Q: The target is the putative N-acetyltransferase YycN from Brevibacillus: MEIKMASKEDMTFLYEKTPQALQEGTLGYINVDFESIEEPIHKLLEKGAWYLVGKQNEQIVGWVLAGSITEQFTNKELGYIFELYVMPEWRGKGYAKPLMEGAIQRLKEQGYAEIRLNVYVANRAKALYEKLGFQERNVIMSLK

The starting binder is a nanobody, numbered sequentially along its chain: EVQLVESGGGLVQAGGSLRLSCVASGITLDDNLLAWYRQPPGNERDWVATIIAKVTRYADSVKGRFTVSRDNAKNTLYLQMNSLEPEDTATYYCWDNDDRIWGQGTLVTVSS

This is the structural model for those sequences.
Amino acid sequence: MEIKMASKEDMTFLYEKTPQALQEGTLGYINVDFESIEEPIHKLLEKGAWYLVGKQNEQIVGWVLAGSITEQFTNKELGYIFELYVMPEWRGKGYAKPLMEGAIQRLKEQGYAEIRLNVYVANRAKALYEKLGFQERNVIMSLK
Amino acid sequence: EVQLVESGGGLVQAGGSLRLSCVASGITLDDNLLAWYRQPPGNERDWVATIIAKVTRYADSVKGRFTVSRDNAKNTLYLQMNSLEPEDTATYYCWDNDDRIWGQGTLVTVSS
Repeated sequence: MEIKMASKEDMTFLYEKTPQALQEGTLGYINVDFESIEEPIHKLLEKGAWYLVGKQNEQIVGWVLAGSITEQFTNKELGYIFELYVMPEWRGKGYAKPLMEGAIQRLKEQGYAEIRLNVYVANRAKALYEKLGFQERNVIMSLK
Repeated sequence: EVQLVESGGGLVQAGGSLRLSCVASGITLDDNLLAWYRQPPGNERDWVATIIAKVTRYADSVKGRFTVSRDNAKNTLYLQMNSLEPEDTATYYCWDNDDRIWGQGTLVTVSS
């Protein structure tokens, strides 16, 4: 699998698929507090977020949306992974790991000392993130 | 010199229409991801519409009333605004995501 920053053609494909990608499961940042799923992505892009794309035989396998956040009380810029998506036909083949590794490496090259993500507790990908070195920081709990 | 220049703003009565233009110089807009944002008086800049190639997306507040388009021959991004409401009053900015450059803005005032 070839991993590259999204080209203009890749961006068109990703943009068409974004509603499906957000709906099918991703990291929790976009879905935690939102009434409209698409508007947060536009704000992230305006603030410098970028897509990293994985390709096999010129077909998009999946992507990562990454960038930074400003931590509210410290005003520090932190690296952040907002979305990880693997196309349904490519799932279960181990492609999520190299996509995450590529995004992590690029965030480190940009100088971020800390990289965060938000994952739902029951998400099977949590084990992948722990193997990549992510550790729990916060737990959101709900009572119905 | 690379710049984006918006025009077409002004004062309009509620229910009216305006067409904003954003002309690029020093760069080619081509198939870039281009967007319109707006900043209401005293508020943060909000996303309005995006176009990449032929794909368009709109904020819920403007869907059905606003249309984003571009003319590559004129190196120009457009925003057609119909059925304007007082809450559409803002300074409107164009954004080229690929080149990471803003225009200077054009003021739209919608009176009741």

All structures and outcomes here are computed predictions, untested by experiment.

Suppose N32L were present in CDR1. Would the nanobody become a poorer binder?

A: No, it is predicted to be about as good as before. Asn32 hydrogen-bonds to target Lys8, whereas leucine only rests against it, and binder Asp98 loses its salt bridge to that lysine. These polar contacts seem dispensable. The starting design remains the reference.

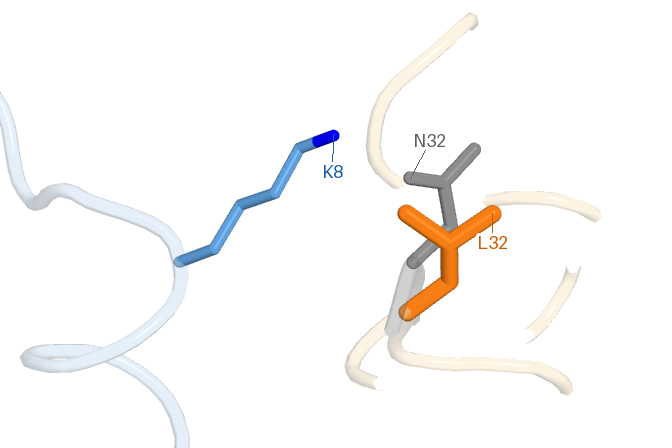
N32L beside target Lys8, with the old side chain gray, the new one orange and target residues blue. Dashes in these pictures mark polar contacts in a single prediction; the text follows the consensus of the predictions, so the two can differ.

Q: How would you describe the impact of R57V, in CDR2?

A: Negative, most likely. Arg57 lies against target Tyr15 and Glu38, hydrogen-bonding to the former's backbone and forming a salt bridge with the latter. The mutant has no reliable pose, but valine lacks the reach and charge for those bonds.

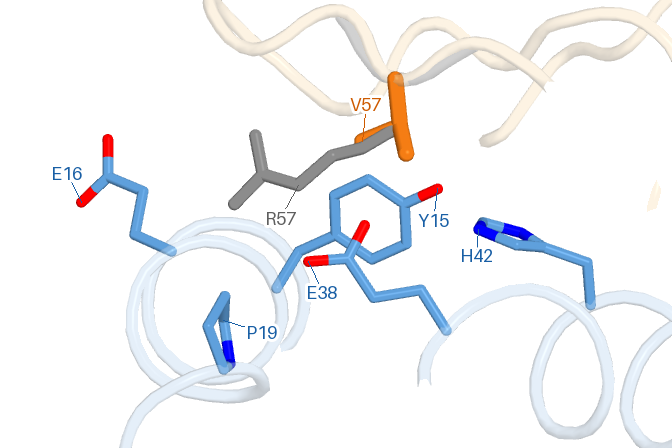
R57V overlaid on the reference pose, near target Tyr15 and Glu38.

Q: Would W95N, in CDR3, make the binder better?

A: Probably not; it looks worse in the prediction. Trp95 leans on target Glu46. The mutant's placement is uncertain, though a small polar asparagine presumably cannot replace that broad ring.

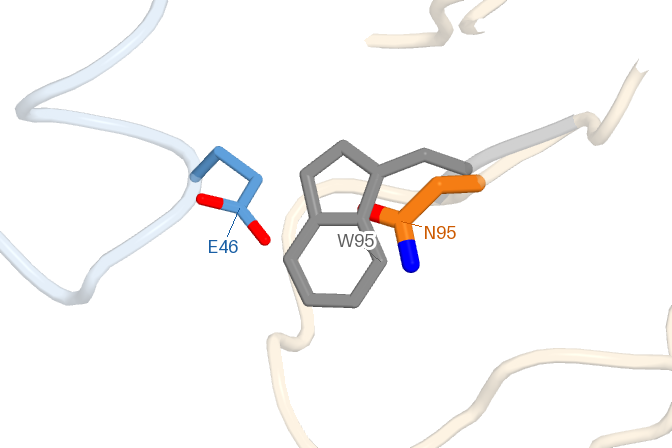
W95N overlaid on the reference pose, near target Glu46.

Q: Suppose CDR3 carried D98E. Would binding suffer?

A: No, predicted binding is about the same. Asp98 forms a salt bridge with target Lys8. Glutamate keeps the charge on a longer arm, but the pose is too uncertain to say whether the bridge survives.

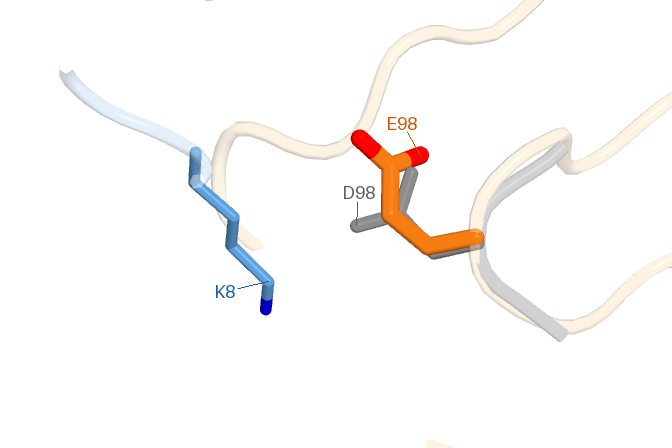
D98E beside target Lys8.

Q: What impact would R100H have, also in CDR3?

A: Negligible, most likely. Arg100 only grazes the target from Leu45 to Gly48, so there may be little contact to lose. Where histidine would sit is unclear.

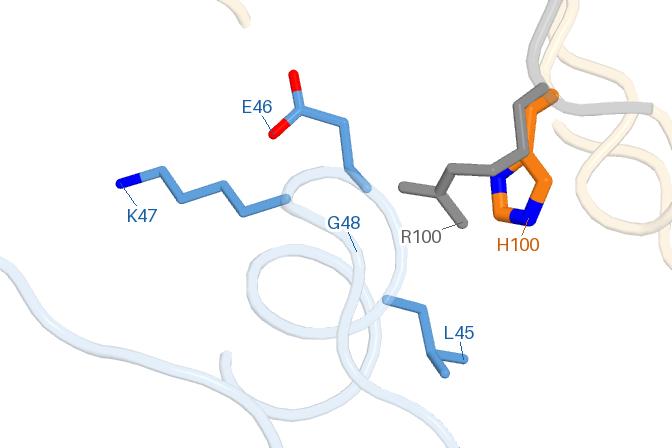
R100H near target Leu45, Glu46, Lys47 and Gly48.

Q: Would R100S improve the binder?

A: Probably not; it is predicted to be worse, with no dependable pose. Arginine's faint contacts do not explain this. Since histidine is tolerated, side-chain size may matter.

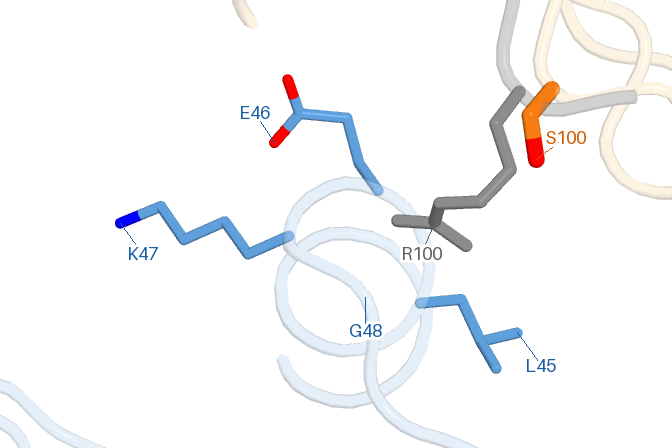
R100S near target Leu45, Glu46, Lys47 and Gly48.

Q: Suppose N97Y were present in CDR3. Would this be a poorer binder?

A: No, a better one, by prediction. Asn97 scarcely reaches target Leu45, while tyrosine sits against both Leu45 and Met11. Binder Trp95 also gains contact with Leu45, and binder Asp98 now touches target Lys8 without a salt bridge. Covering the two hydrophobic side chains plausibly explains the gain. This mutant becomes the reference.

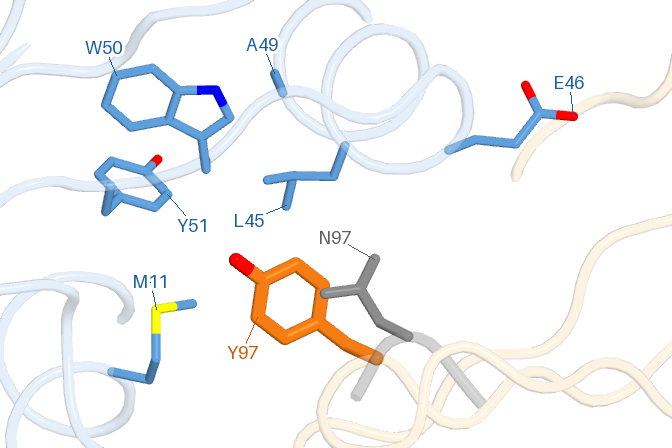
N97Y with target Met11, Leu45 and neighboring residues.

Q: How would you describe the impact of I52E, in CDR2?

A: Strongly negative, most likely. Ile52 nestles against target Met11, Thr12 and Tyr15. The mutant cannot be placed with confidence, but burying a charge on this largely nonpolar patch would be costly.

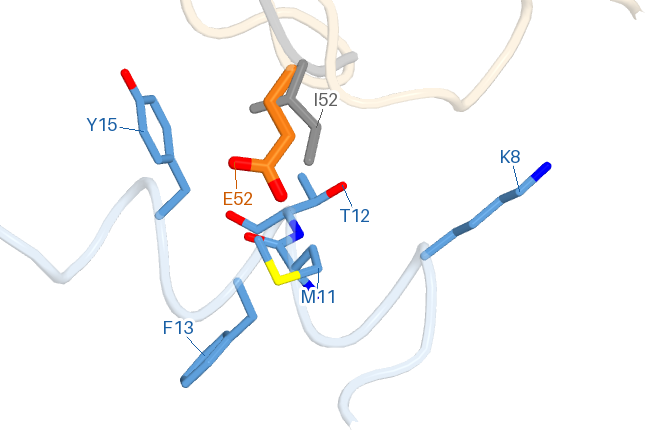
I52E overlaid on the reference pose, near target Met11, Thr12 and Tyr15.

Q: Would T50L, in CDR2, make the binder better?

A: Probably not; the prediction is worse. Thr50 fits against target Tyr15 and His42. Leucine yields no trustworthy pose; it may be too bulky, and it lacks threonine's hydroxyl.

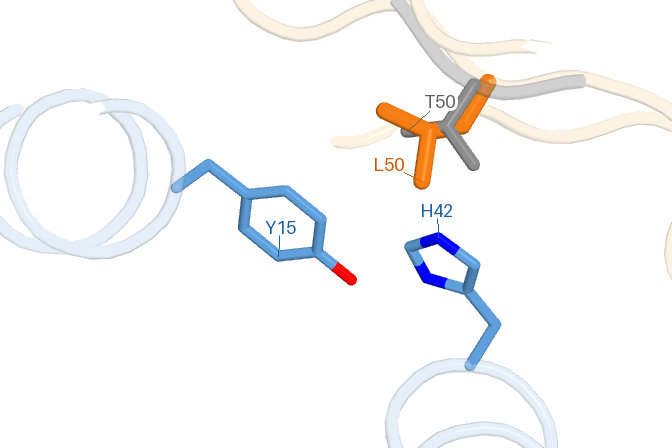
T50L beside target Tyr15 and His42.

Q: Suppose the binder had I52R. Would it bind more poorly?

A: Yes, far more poorly in the prediction, and without a settled pose. As both charges fare badly in place of isoleucine, the patch around target Met11 and Tyr15 appears to need a nonpolar partner.

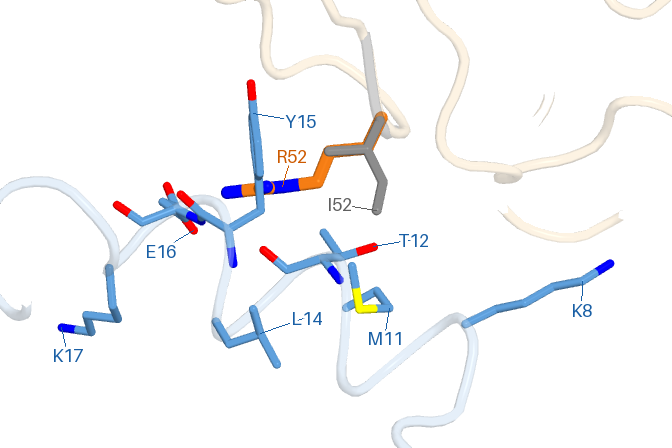
I52R overlaid on the reference pose, near target Met11, Thr12 and Tyr15.

Q: And the impact of I52L?

A: Negligible, most likely. Leucine touches the same target residues as isoleucine: Met11, Thr12 and Tyr15. With size and hydrophobicity preserved, the branching seems to matter little. The reference keeps Ile52.

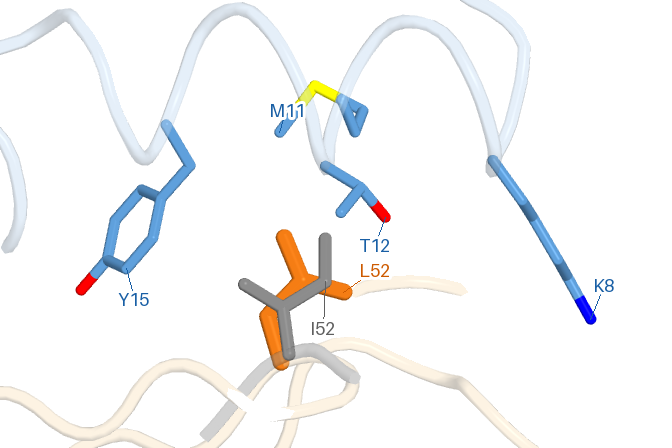
I52L against target Met11, Thr12 and Tyr15.

Q: Would V55R, in CDR2, give a better binder?

A: Probably not; it looks much worse in the prediction. Val55 rests on target Tyr15 and Glu16. Arginine could in principle pair with the glutamate, yet no reliable pose emerges. A long, charged side chain may be a poor fit beside the tyrosine ring.

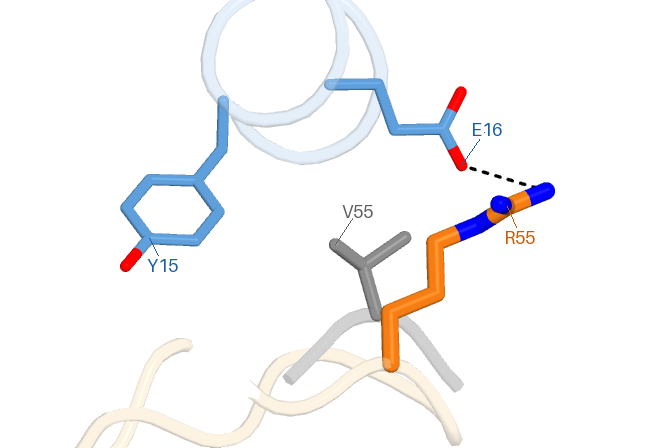
V55R beside target Tyr15 and Glu16.

Q: Suppose V55I were there instead. Would binding be poorer?

A: No, it is predicted to be far better. Isoleucine keeps valine's contacts with target Tyr15 and Glu16, while nearby binder Arg57 gains hydrogen bonds to the backbone of both and a contact with target Pro19. The extra carbon may improve the fit and help seat the arginine. The reference now carries N97Y+V55I.

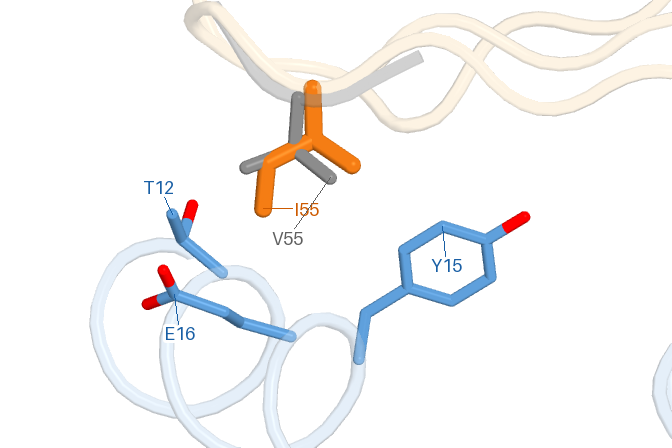
V55I with target Thr12, Tyr15 and Glu16.

Q: How would you describe the impact of T50R?

A: Strongly negative, most likely. In the current reference, Thr50 touches target Tyr15 and hydrogen-bonds to target His42. The mutant's pose is unresolved, but together with leucine's result this suggests little room for a larger side chain.

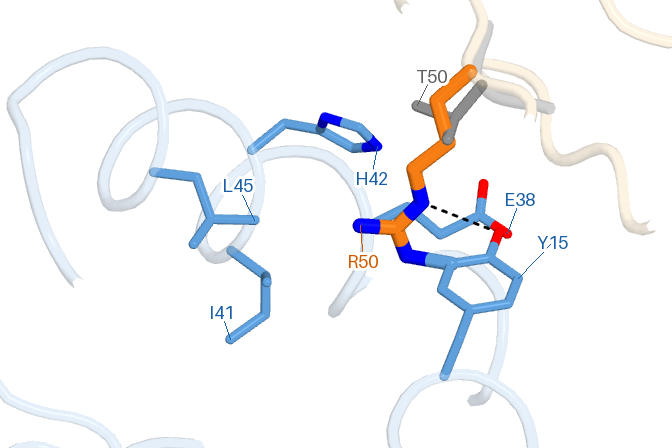
T50R with target Tyr15, Glu38, His42 and neighboring residues.

Q: Would R57K make the binder better?

A: Probably not; predicted binding is worse. Lysine keeps the salt bridge to target Glu38 and the hydrogen bond to the target's Tyr15 backbone, but loses the Glu16 backbone bond and the Pro19 contact. Charge alone seems insufficient, as arginine's broad tip can bond to more partners at once.

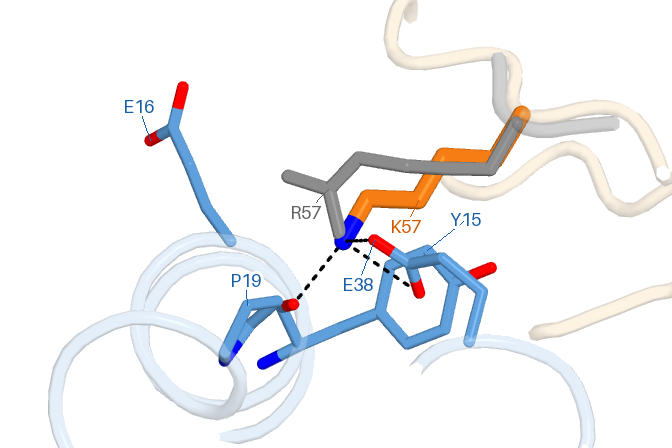
R57K with target Tyr15, Glu16, Pro19 and Glu38.

Q: Suppose CDR1 carried L33F. Would this become a poorer binder?

A: No, a better one is predicted. Leu33 touches only target Tyr15, whereas phenylalanine spans Tyr15, Met11 and Leu45. The larger ring probably fills space between hydrophobic residues on the two target helices. The mutation joins the reference.

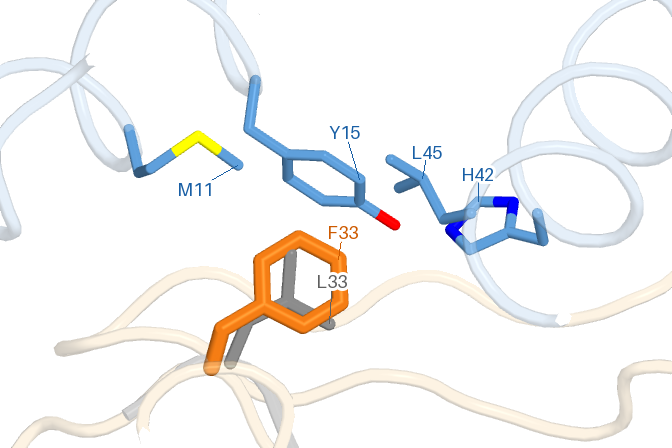
L33F among target Met11, Tyr15, His42 and Leu45.

Q: What would be the impact of I52F?

A: Negative, most likely. Phenylalanine still meets target Met11, Thr12 and Tyr15. Binder Asp31 even gains a salt bridge to target Lys8, and binder Ala59 a contact with target Glu39. The contacts thus do not explain the decline; the ring may fit less comfortably than isoleucine or leucine.

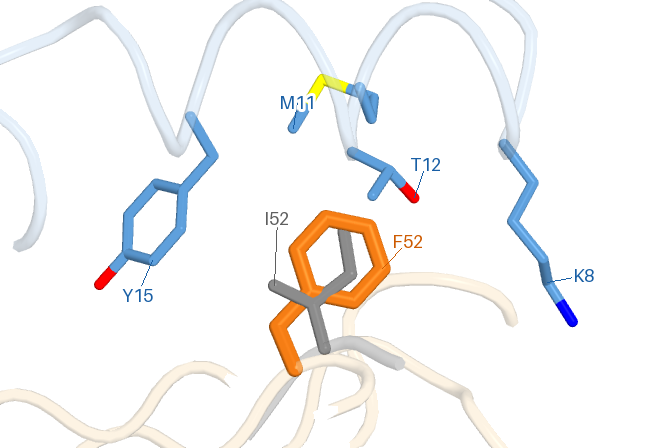
I52F with target Lys8, Met11, Thr12 and Tyr15.

Q: Which design is best overall?

A: The one carrying L33F+V55I+N97Y, which has a confidently modelled interface and is predicted to bind far better than the start: EVQLVESGGGLVQAGGSLRLSCVASGITLDDNFLAWYRQPPGNERDWVATIIAKITRYADSVKGRFTVSRDNAKNTLYLQMNSLEPEDTATYYCWDYDDRIWGQGTLVTVSS

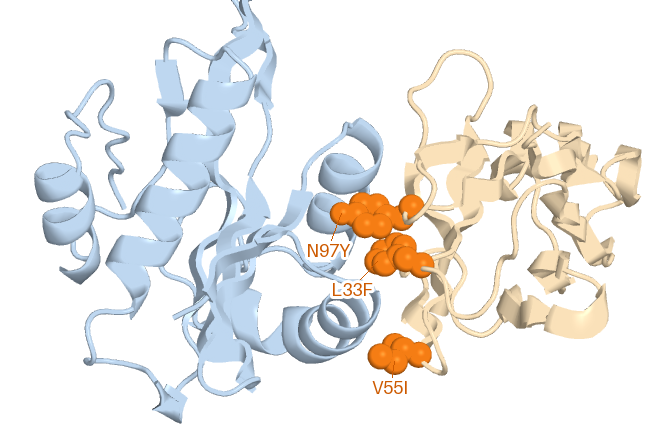
The final complex, with the target pale blue, the binder pale orange and the mutated side chains as orange spheres.

Q: What does this target want from a binder?

A: The predictions favor close hydrophobic cover for target Met11, Tyr15 and Leu45. On the binder, that means aromatic rings at 33 and 97, isoleucine or leucine at 52, and isoleucine at 55. They also favor keeping a small Thr50 beside target His42, Trp95 against target Leu45 and Glu46, and Arg57 linking target Glu38 with the backbone of Tyr15 and Glu16.

The binder's framework residues Tyr37, Trp47 and Trp102 also contact the target around Glu39, His42 and Glu46, but no mutant probes them. Polar contacts to target Lys8 appear more negotiable.

The predictions argue against charge or an aromatic ring at binder position 52, arginine at 55, larger side chains at 50, valine or even lysine at 57, and small polar replacements at 95 or 100.